Substitutions in a minibinder against a DUF493 domain-containing protein from Bacteroidota

Target sequence: MSEGTFDKLREQLELQEWPNVYLFKFIVPNTPHLLAQTTALFDETAHIQFHESSNAKFVSVSVKEMMLDVDSIIEVYNKAQKIEGIISL

Starting binder: SLRDLLVDIIEEFLKKFGPPDRIELVLENAKNNPEKFESFVLTIGIFFDKGVVGSSSELRSKFKKLIPFFSSEQIKEIKDDAKDFMELLFEEN

Co-folded model of the target and the binder:
Amino acid sequence: MSEGTFDKLREQLELQEWPNVYLFKFIVPNTPHLLAQTTALFDETAHIQFHESSNAKFVSVSVKEMMLDVDSIIEVYNKAQKIEGIISL
Amino acid sequence: SLRDLLVDIIEEFLKKFGPPDRIELVLENAKNNPEKFESFVLTIGIFFDKGVVGSSSELRSKFKKLIPFFSSEQIKEIKDDAKDFMELLFEEN
């Protein structure tokens, strides 16, 4: 699991210049606990958008944030992996 | 194995229908924790088996191999949720 984790994504991100704006997107089940865990990945200044599915079973969480480097982006995804039911897009 | 089949289905789907800049992210997530993607993969397979989102003989064939790994109750629950999940998957950012 840890061997090779996000290596190809890292290679792609390193083709860009940093700091830069990065768009995170997640889909989570629509429960208050999982939504709170997802928003806690970011600080209070983050611009977070939520969109519910038509039957309110899932929520997409979109975050535009200034990221200093590739390592900081990968760390968000590593933390997101620990959230049950989250899909990182 | 189930893990390998899940990753294989995800890769084939993303090549045909996914955003090109996110393929590696989703693949790496799936490889690291394939259990999180069981519902996602079943959702894809149900949509292609029904012909709802178009046709892919490769995905249908792979989906048929996947079905025995899941109970009827798991499949039924995913059918109820599948449309909602796909709405968010294909929404514009």

All structures and outcomes here are computational predictions, not experimental measurements.

The first mutant was E24Y/N32I/D84K. In the starting binder, Glu24 lay against target Lys8, Asn32 grazed Thr5 and Gln81, and Asp84 hydrogen-bonded to the target's Ser53–Lys57 loop. The mutant was disfavored by the calculation and gave no reliable pose. A lysine beside target Lys57 may have been a poor replacement for an acid accepting hydrogen bonds from that loop.

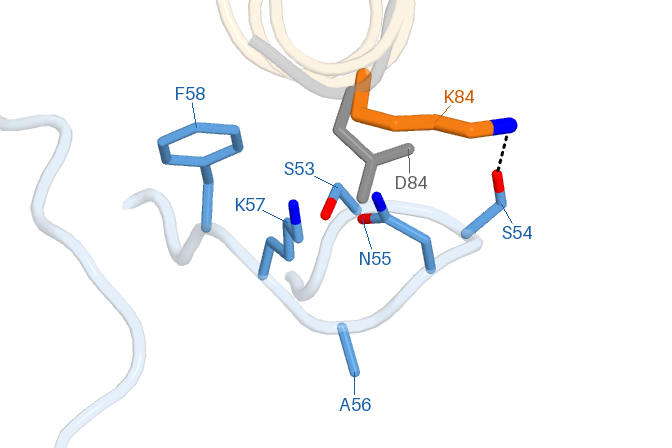
D84K beside target Ser53 through Phe58, with the old side chain gray, the new one orange and target residues blue. The close-ups each come from a single predicted structure, whose polar contacts are dashed; the description keeps to bonds found in a majority of the models.

L25V/E28D/N32Q changed Leu25, which rested on target Phe6, Leu9, Tyr77, Ser88 and Leu89; Glu28, which bonded to the backbone of Phe6–Lys8; and the peripheral Asn32. Predicted binding was stronger, and this became the current lead. Val25 kept Leu9, Tyr77 and Leu89, Asp28 bonded to the Lys8 and Leu9 backbone, and Gln32 reached Phe6, Asn78 and Gln81. Binder Asn29 gained hydrogen bonds to target Gln81, so the shorter side chains perhaps let this helix settle better.

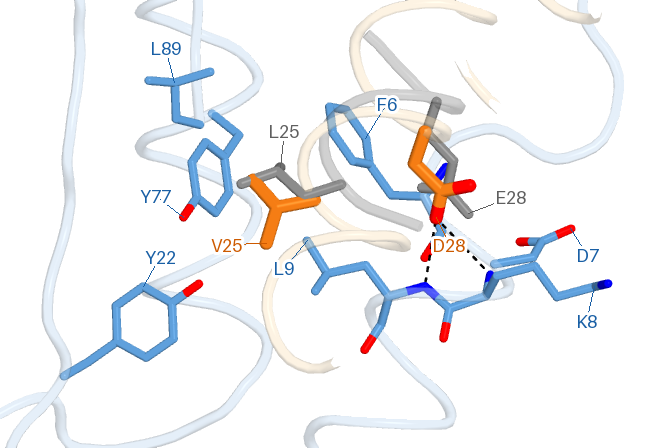
E28D and L25V with target Phe6 through Leu9, Tyr77 and Leu89.

V25L/N29L/K36M altered Val25 in its hydrophobic patch, along with Asn29 and Lys36, both hydrogen-bonded to target Gln81, the lysine also to the Ile83 backbone. It came out behind in the prediction. Leu25 regained Phe6, but Leu29 only packed and Met36 made little contact, suggesting that nonpolar side chains could not replace those bonds.

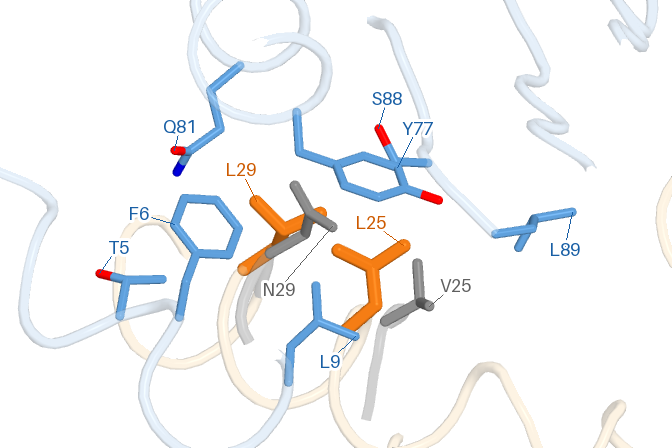
V25L and N29L near target Phe6, Leu9, Tyr77 and Gln81.

In V26A/F85Y/N93A, the original valine had touched target Leu89, the phenylalanine Ile27, Phe58 and Ile87, and the asparagine Leu23. Predicted binding was much weaker. Ala26 hardly reached Leu89, Tyr85 lost Phe58, and Ala93 had no stable partner. Thinner hydrophobic packing was a plausible cause.

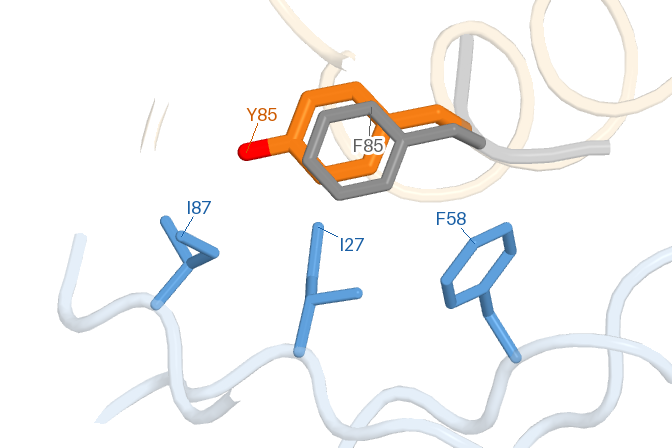
F85Y among target Ile27, Phe58 and Ile87.

D21E/K83I/L88G replaced Asp21 and Lys83, which only brushed target Gln12 and Ser54, and Leu88, which lay across the target's sheet on Ile27, His51, Ser53 and Phe58–Ser60. The calculation strongly disfavored it, and no dependable pose emerged. Glycine probably emptied a well-filled site and loosened the binder's helix.

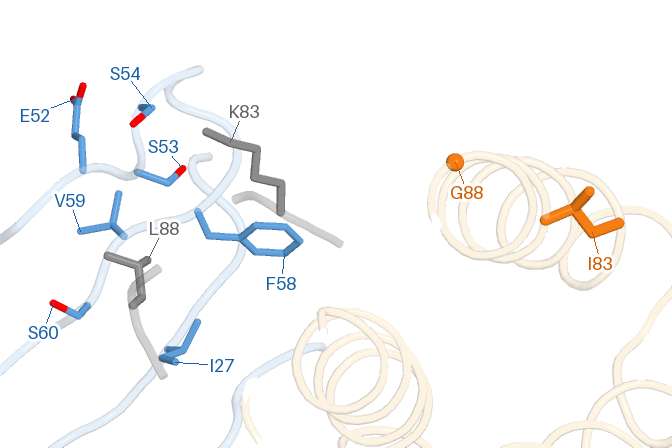
L88G and K83I overlaid on the lead's pose, near target Ile27, Ser54 and Phe58 through Ser60.

E24D/N29L/D81P involved Glu24, now against target Lys8, Leu9 and Gln12; Asn29, bonded to Gln81; and Asp81, salt-bridged to Lys57. This mutant was predicted to bind more weakly. Asp24 reached only Lys8, Leu29 again packed without bonding, and Pro81 gave up the salt bridge. Proline may also have strained its helix.

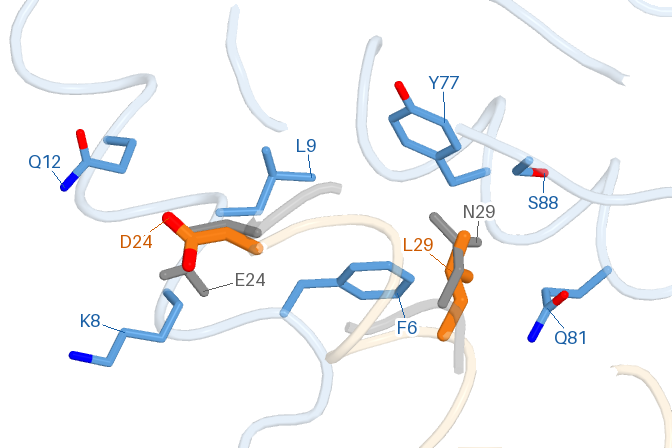
N29L and E24D with target Phe6, Lys8, Leu9, Gln12 and Gln81.

K36F/E87D/E91Q acted on three polar contacts: Lys36 with the target backbone at Gln81 and Ile83, Glu87 with Ser54, and Glu91 with Lys25, His51 and Ser60. It came out far behind in the prediction, without a trustworthy pose. Phenylalanine could not donate lysine's hydrogen bonds, and aspartate may have been too short to reach Ser54.

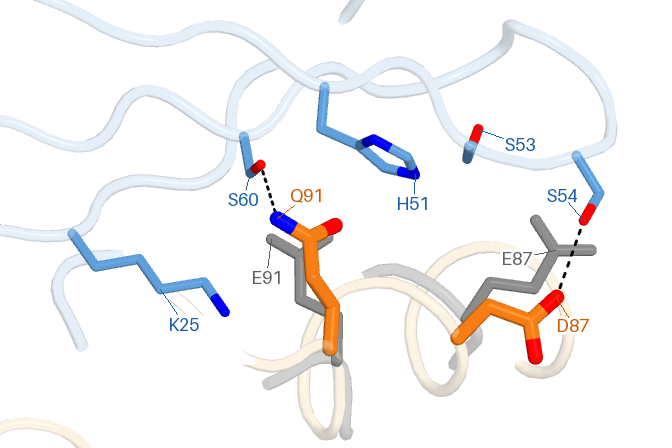
E91Q and E87D beside target Lys25, His51, Ser54 and Ser60.

Next came E24K/N33Y/D81A, where Glu24 had lain along target Lys8, Leu9 and Gln12, Asn33 had skimmed Gln81, and Asp81 had paired with Lys57. Predicted binding was weaker. Tyr33 packed on Gln81, but Lys24 kept only Gln12 and Ala81 only Phe58. Removing acids near two target lysines, and adding a positive charge, likely hurt.

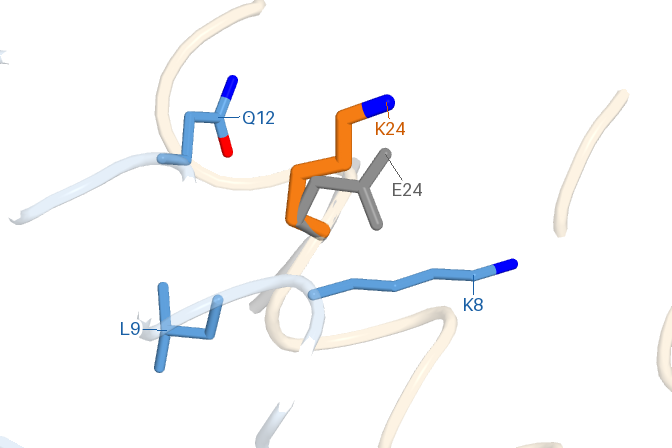
E24K next to target Lys8, Leu9 and Gln12.

N29W/E91Q changed the asparagine that sat against target Phe6, Gln81 and Ser88, and the glutamate salt-bridged to Lys25. It was heavily disfavored by the calculation, which could not place the binder with confidence. Tryptophan was probably too large for the site, although the glutamine's share was not separated.

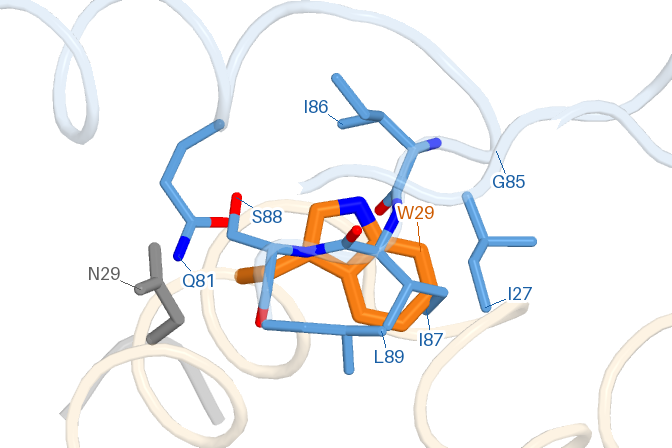
N29W overlaid on the lead's pose, near target Gln81 and Gly85 through Leu89.

V25Y/D84A/L88Q replaced Val25 against target Leu9, Tyr77 and Leu89, Asp84 at the Ser53–Lys57 loop, and Leu88 on the sheet. The mutant was predicted to bind far more weakly and had no settled pose. Crowding at 25, lost hydrogen bonds at 84 and a polar group at 88 could each have contributed.

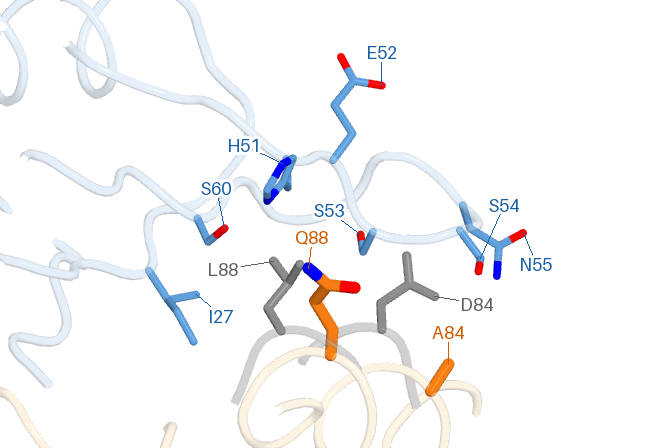
L88Q and D84A overlaid on the lead's pose, by target Ile27, His51 through Asn55 and Ser60.

R3H/E24L changed Arg3, which had no lasting target contact, and Glu24, beside target Lys8, Leu9 and Gln12. The calculation disfavored it. His3 stayed clear of the target and Leu24 touched the same residues as glutamate, but binder Asn29 lost its bonds to Gln81 and Asp28 its bond to Lys8. The negative charge near Lys8 may have mattered more than packing.

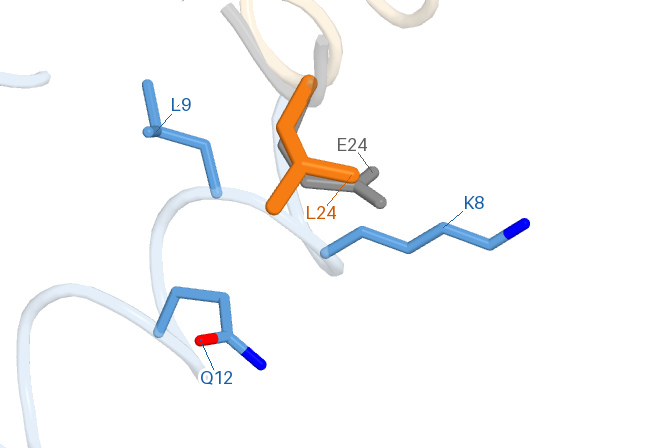
E24L against target Lys8, Leu9 and Gln12.

V25F/L88F/L89Y put aromatic rings in place of Val25 in its hydrophobic patch, Leu88 on the target's sheet, and binder Leu89, which touched the target's own Leu89. Predicted binding was much weaker, and the pose was uncertain. The rings presumably needed more room than these sites offered.

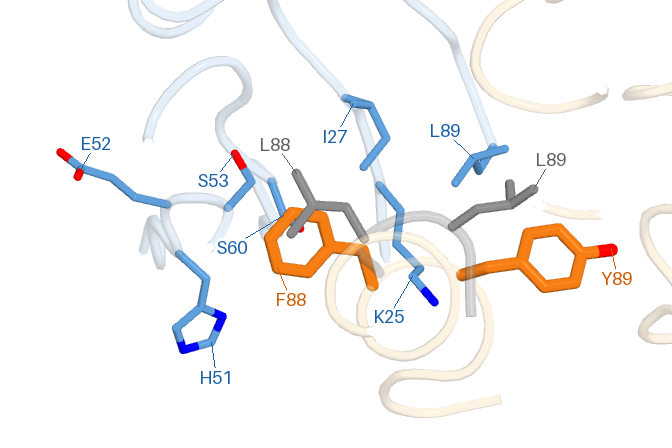
L88F and L89Y near target Lys25, Ile27, His51, Ser60 and Leu89.

F37Y/N93Q changed Phe37, resting on target Ile87, and the terminal Asn93, resting on Leu23. It was predicted to bind much more tightly and became the current lead. Tyr37 kept Ile87 and added a hydrogen bond to the Ser88 backbone, binder Leu89 gained target Ile27, and Gln93 barely met Leu23. The new hydroxyl, satisfying a backbone group beside existing packing, was the likeliest explanation, though it was not tested alone.

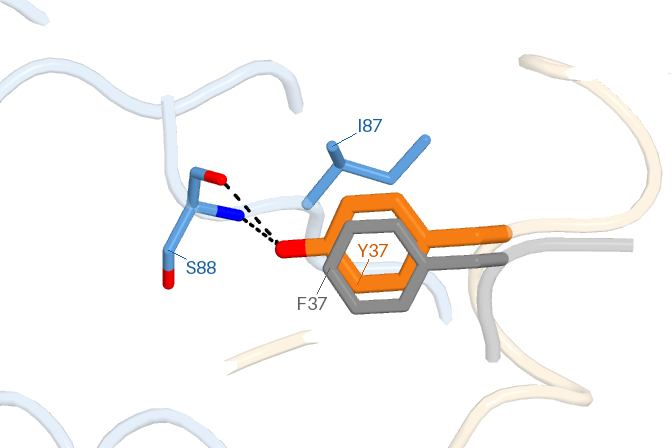
F37Y with target Ile87 and Ser88.

E24Y/Q32N/Y37W replaced Glu24 beside target Lys8, Gln32 against Gly4, Phe6 and Gln81, and Tyr37 at Ile87 and Ser88. It came out behind in the prediction. Tyr24 kept its neighbors, and Asn32 traded Phe6 and Gln81 for a bond to the Thr5 backbone. Trp37 still packed on Ile87 but lost the Ser88 bond, consistent with a role for the hydroxyl.

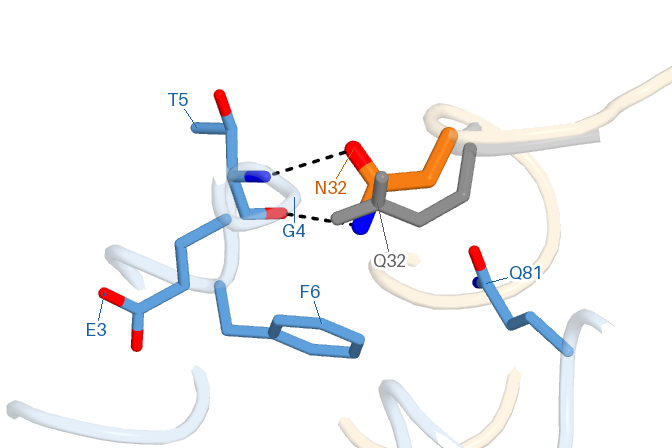
Q32N near target Glu3 through Phe6 and Gln81.

V25Y/K36R/E87K altered Val25 in its patch, Lys36 at the target's Ile83 backbone, and Glu87, bonded to Ser54. It was strongly disfavored by the calculation and yielded no credible pose. Every mutant with a ring at 25 had behaved this way, which pointed to crowding, although the charge reversal at 87 was also suspect.

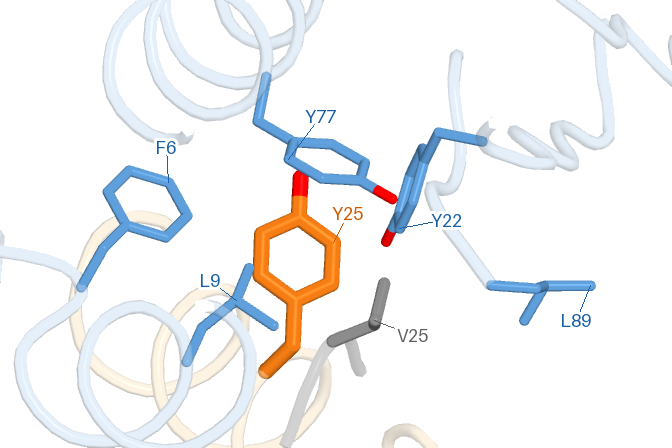
V25Y overlaid on the lead's pose, among target Phe6, Leu9, Tyr22, Tyr77 and Leu89.

F85L/L89I/E91A changed Phe85, on target Ile27, Phe58 and Ile87; binder Leu89, on target Ile27 and Leu89; and Glu91, paired with Lys25. The mutant was favored by the calculation and became the current lead. Leu85 kept only Phe58, while Ile89 and Ala91 made glancing contacts. These losses did not explain the gain, but the Lys25 salt bridge was evidently dispensable in this combination.

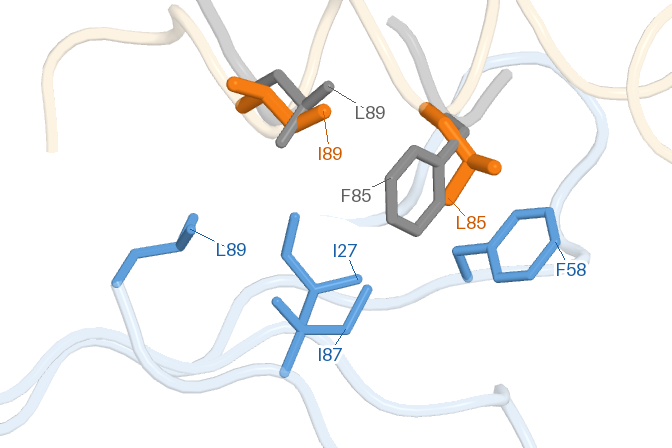
F85L and L89I with target Ile27, Phe58, Ile87 and Leu89.

E24Q/V26A/E77Q involved Glu24 on target Lys8 and Leu9, Val26 on Leu89, and Glu77, which had no steady partner. It fell far behind in the prediction. Gln24 added Gln12 and Gln77 stayed uninvolved, while Ala26 again nearly lost Leu89. The missing valine packing and the lost charge at 24 were both plausible causes.

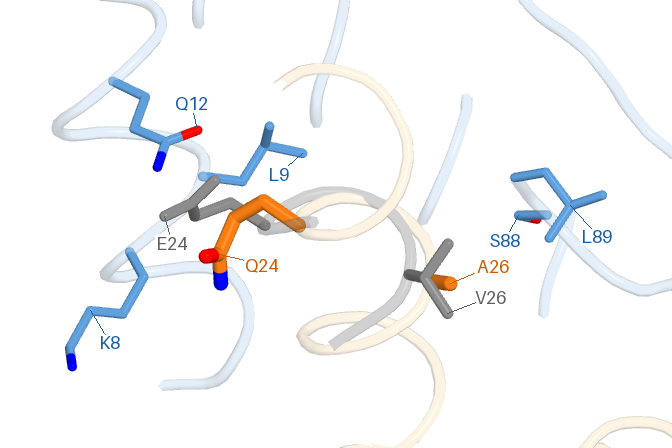
E24Q and V26A near target Lys8, Leu9, Gln12, Ser88 and Leu89.

E24Q/N29G/P68K changed the same glutamate; Asn29, which touched target Phe6, Tyr77 and Ser88 and bonded to Gln81; and Pro68, with no steady contact. Predicted binding was much weaker. Gln24 gained a hydrogen bond to Gln12 and Lys68 found no partner, but Gly29 retained only a backbone bond to Gln81. Glycine probably left a gap and made the helix less stable.

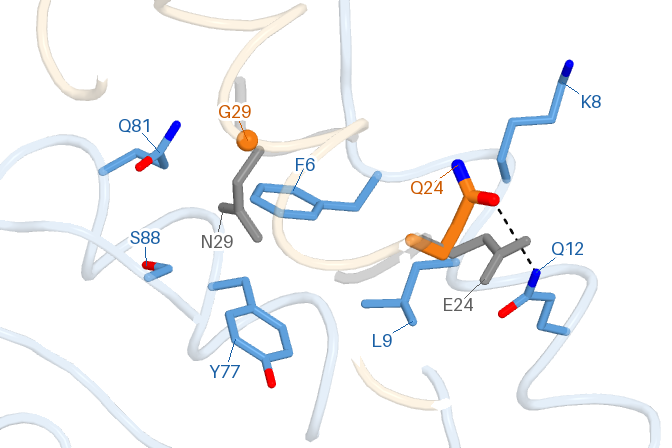
E24Q and N29G with target Phe6, Lys8, Gln12, Tyr77 and Gln81.

V26A/N29G/E73K replaced Val26 on target Leu89, Asn29 at Gln81, and Glu73, which made no regular contact. It was predicted to bind far more weakly. Ala26 only grazed Ser88, Gly29 scarcely touched Phe6 and Gln81, and Lys73 remained uninvolved. Every mutant carrying V26A or N29G had fallen far behind, suggesting that both side chains helped seat the helix.

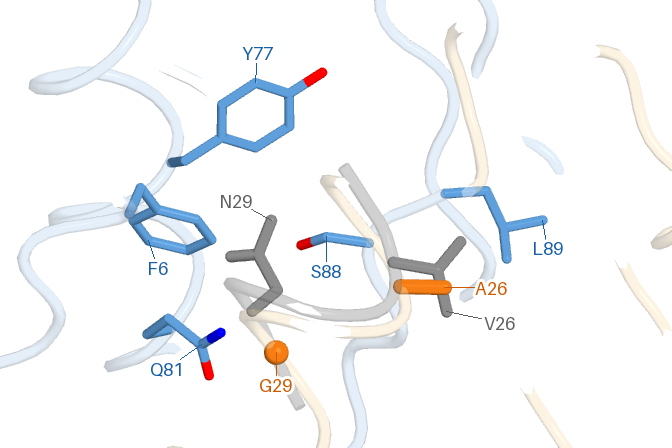
N29G and V26A near target Phe6, Tyr77, Gln81, Ser88 and Leu89.

The best design carried L25V/E28D/N32Q, F37Y/N93Q and F85L/L89I/E91A. It was predicted to bind much more tightly than the starting binder, with a confidently modelled interface.

Final binder: SLRDLLVDIIEEFLKKFGPPDRIEVVLDNAKQNPEKYESFVLTIGIFFDKGVVGSSSELRSKFKKLIPFFSSEQIKEIKDDAKDLMELIFAEQ

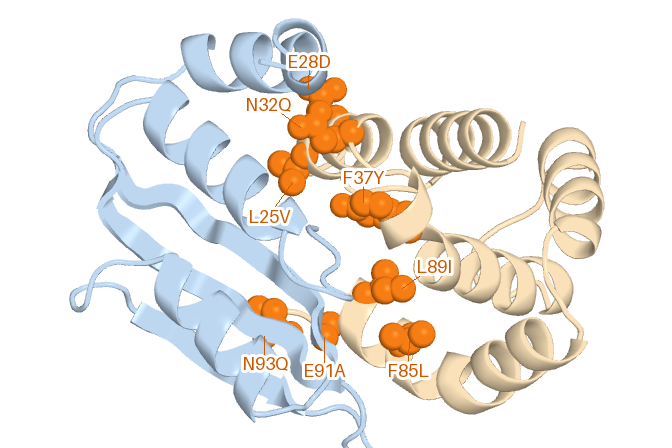
The final complex, with the target pale blue, the binder pale orange and side chains that differ from the start as orange spheres.

Although substitutions were always tested in groups, the predictions favored a consistent pattern. Against target Phe6, Leu9, Tyr77 and Leu89, they favored compact valines at binder positions 25 and 26, flanked by glutamate at 24 near Lys8 and aspartate at 28 to bond to the backbone. Around target Gln81–Ser88, they favored hydrogen-bonding side chains: Asn29, Lys36 and Tyr37, whose ring also covered Ile87. On the target's sheet and the Ser53–Lys57 loop, they favored leucines at binder positions 85 and 88 and acids at 81, 84 and 87. Substitutions to avoid, by the same predictions, were rings at 25, alanine at 26, glycine, leucine or tryptophan at 29, replacements for Leu88, and loss or reversal of the negative charges near target Lys8 and Lys57.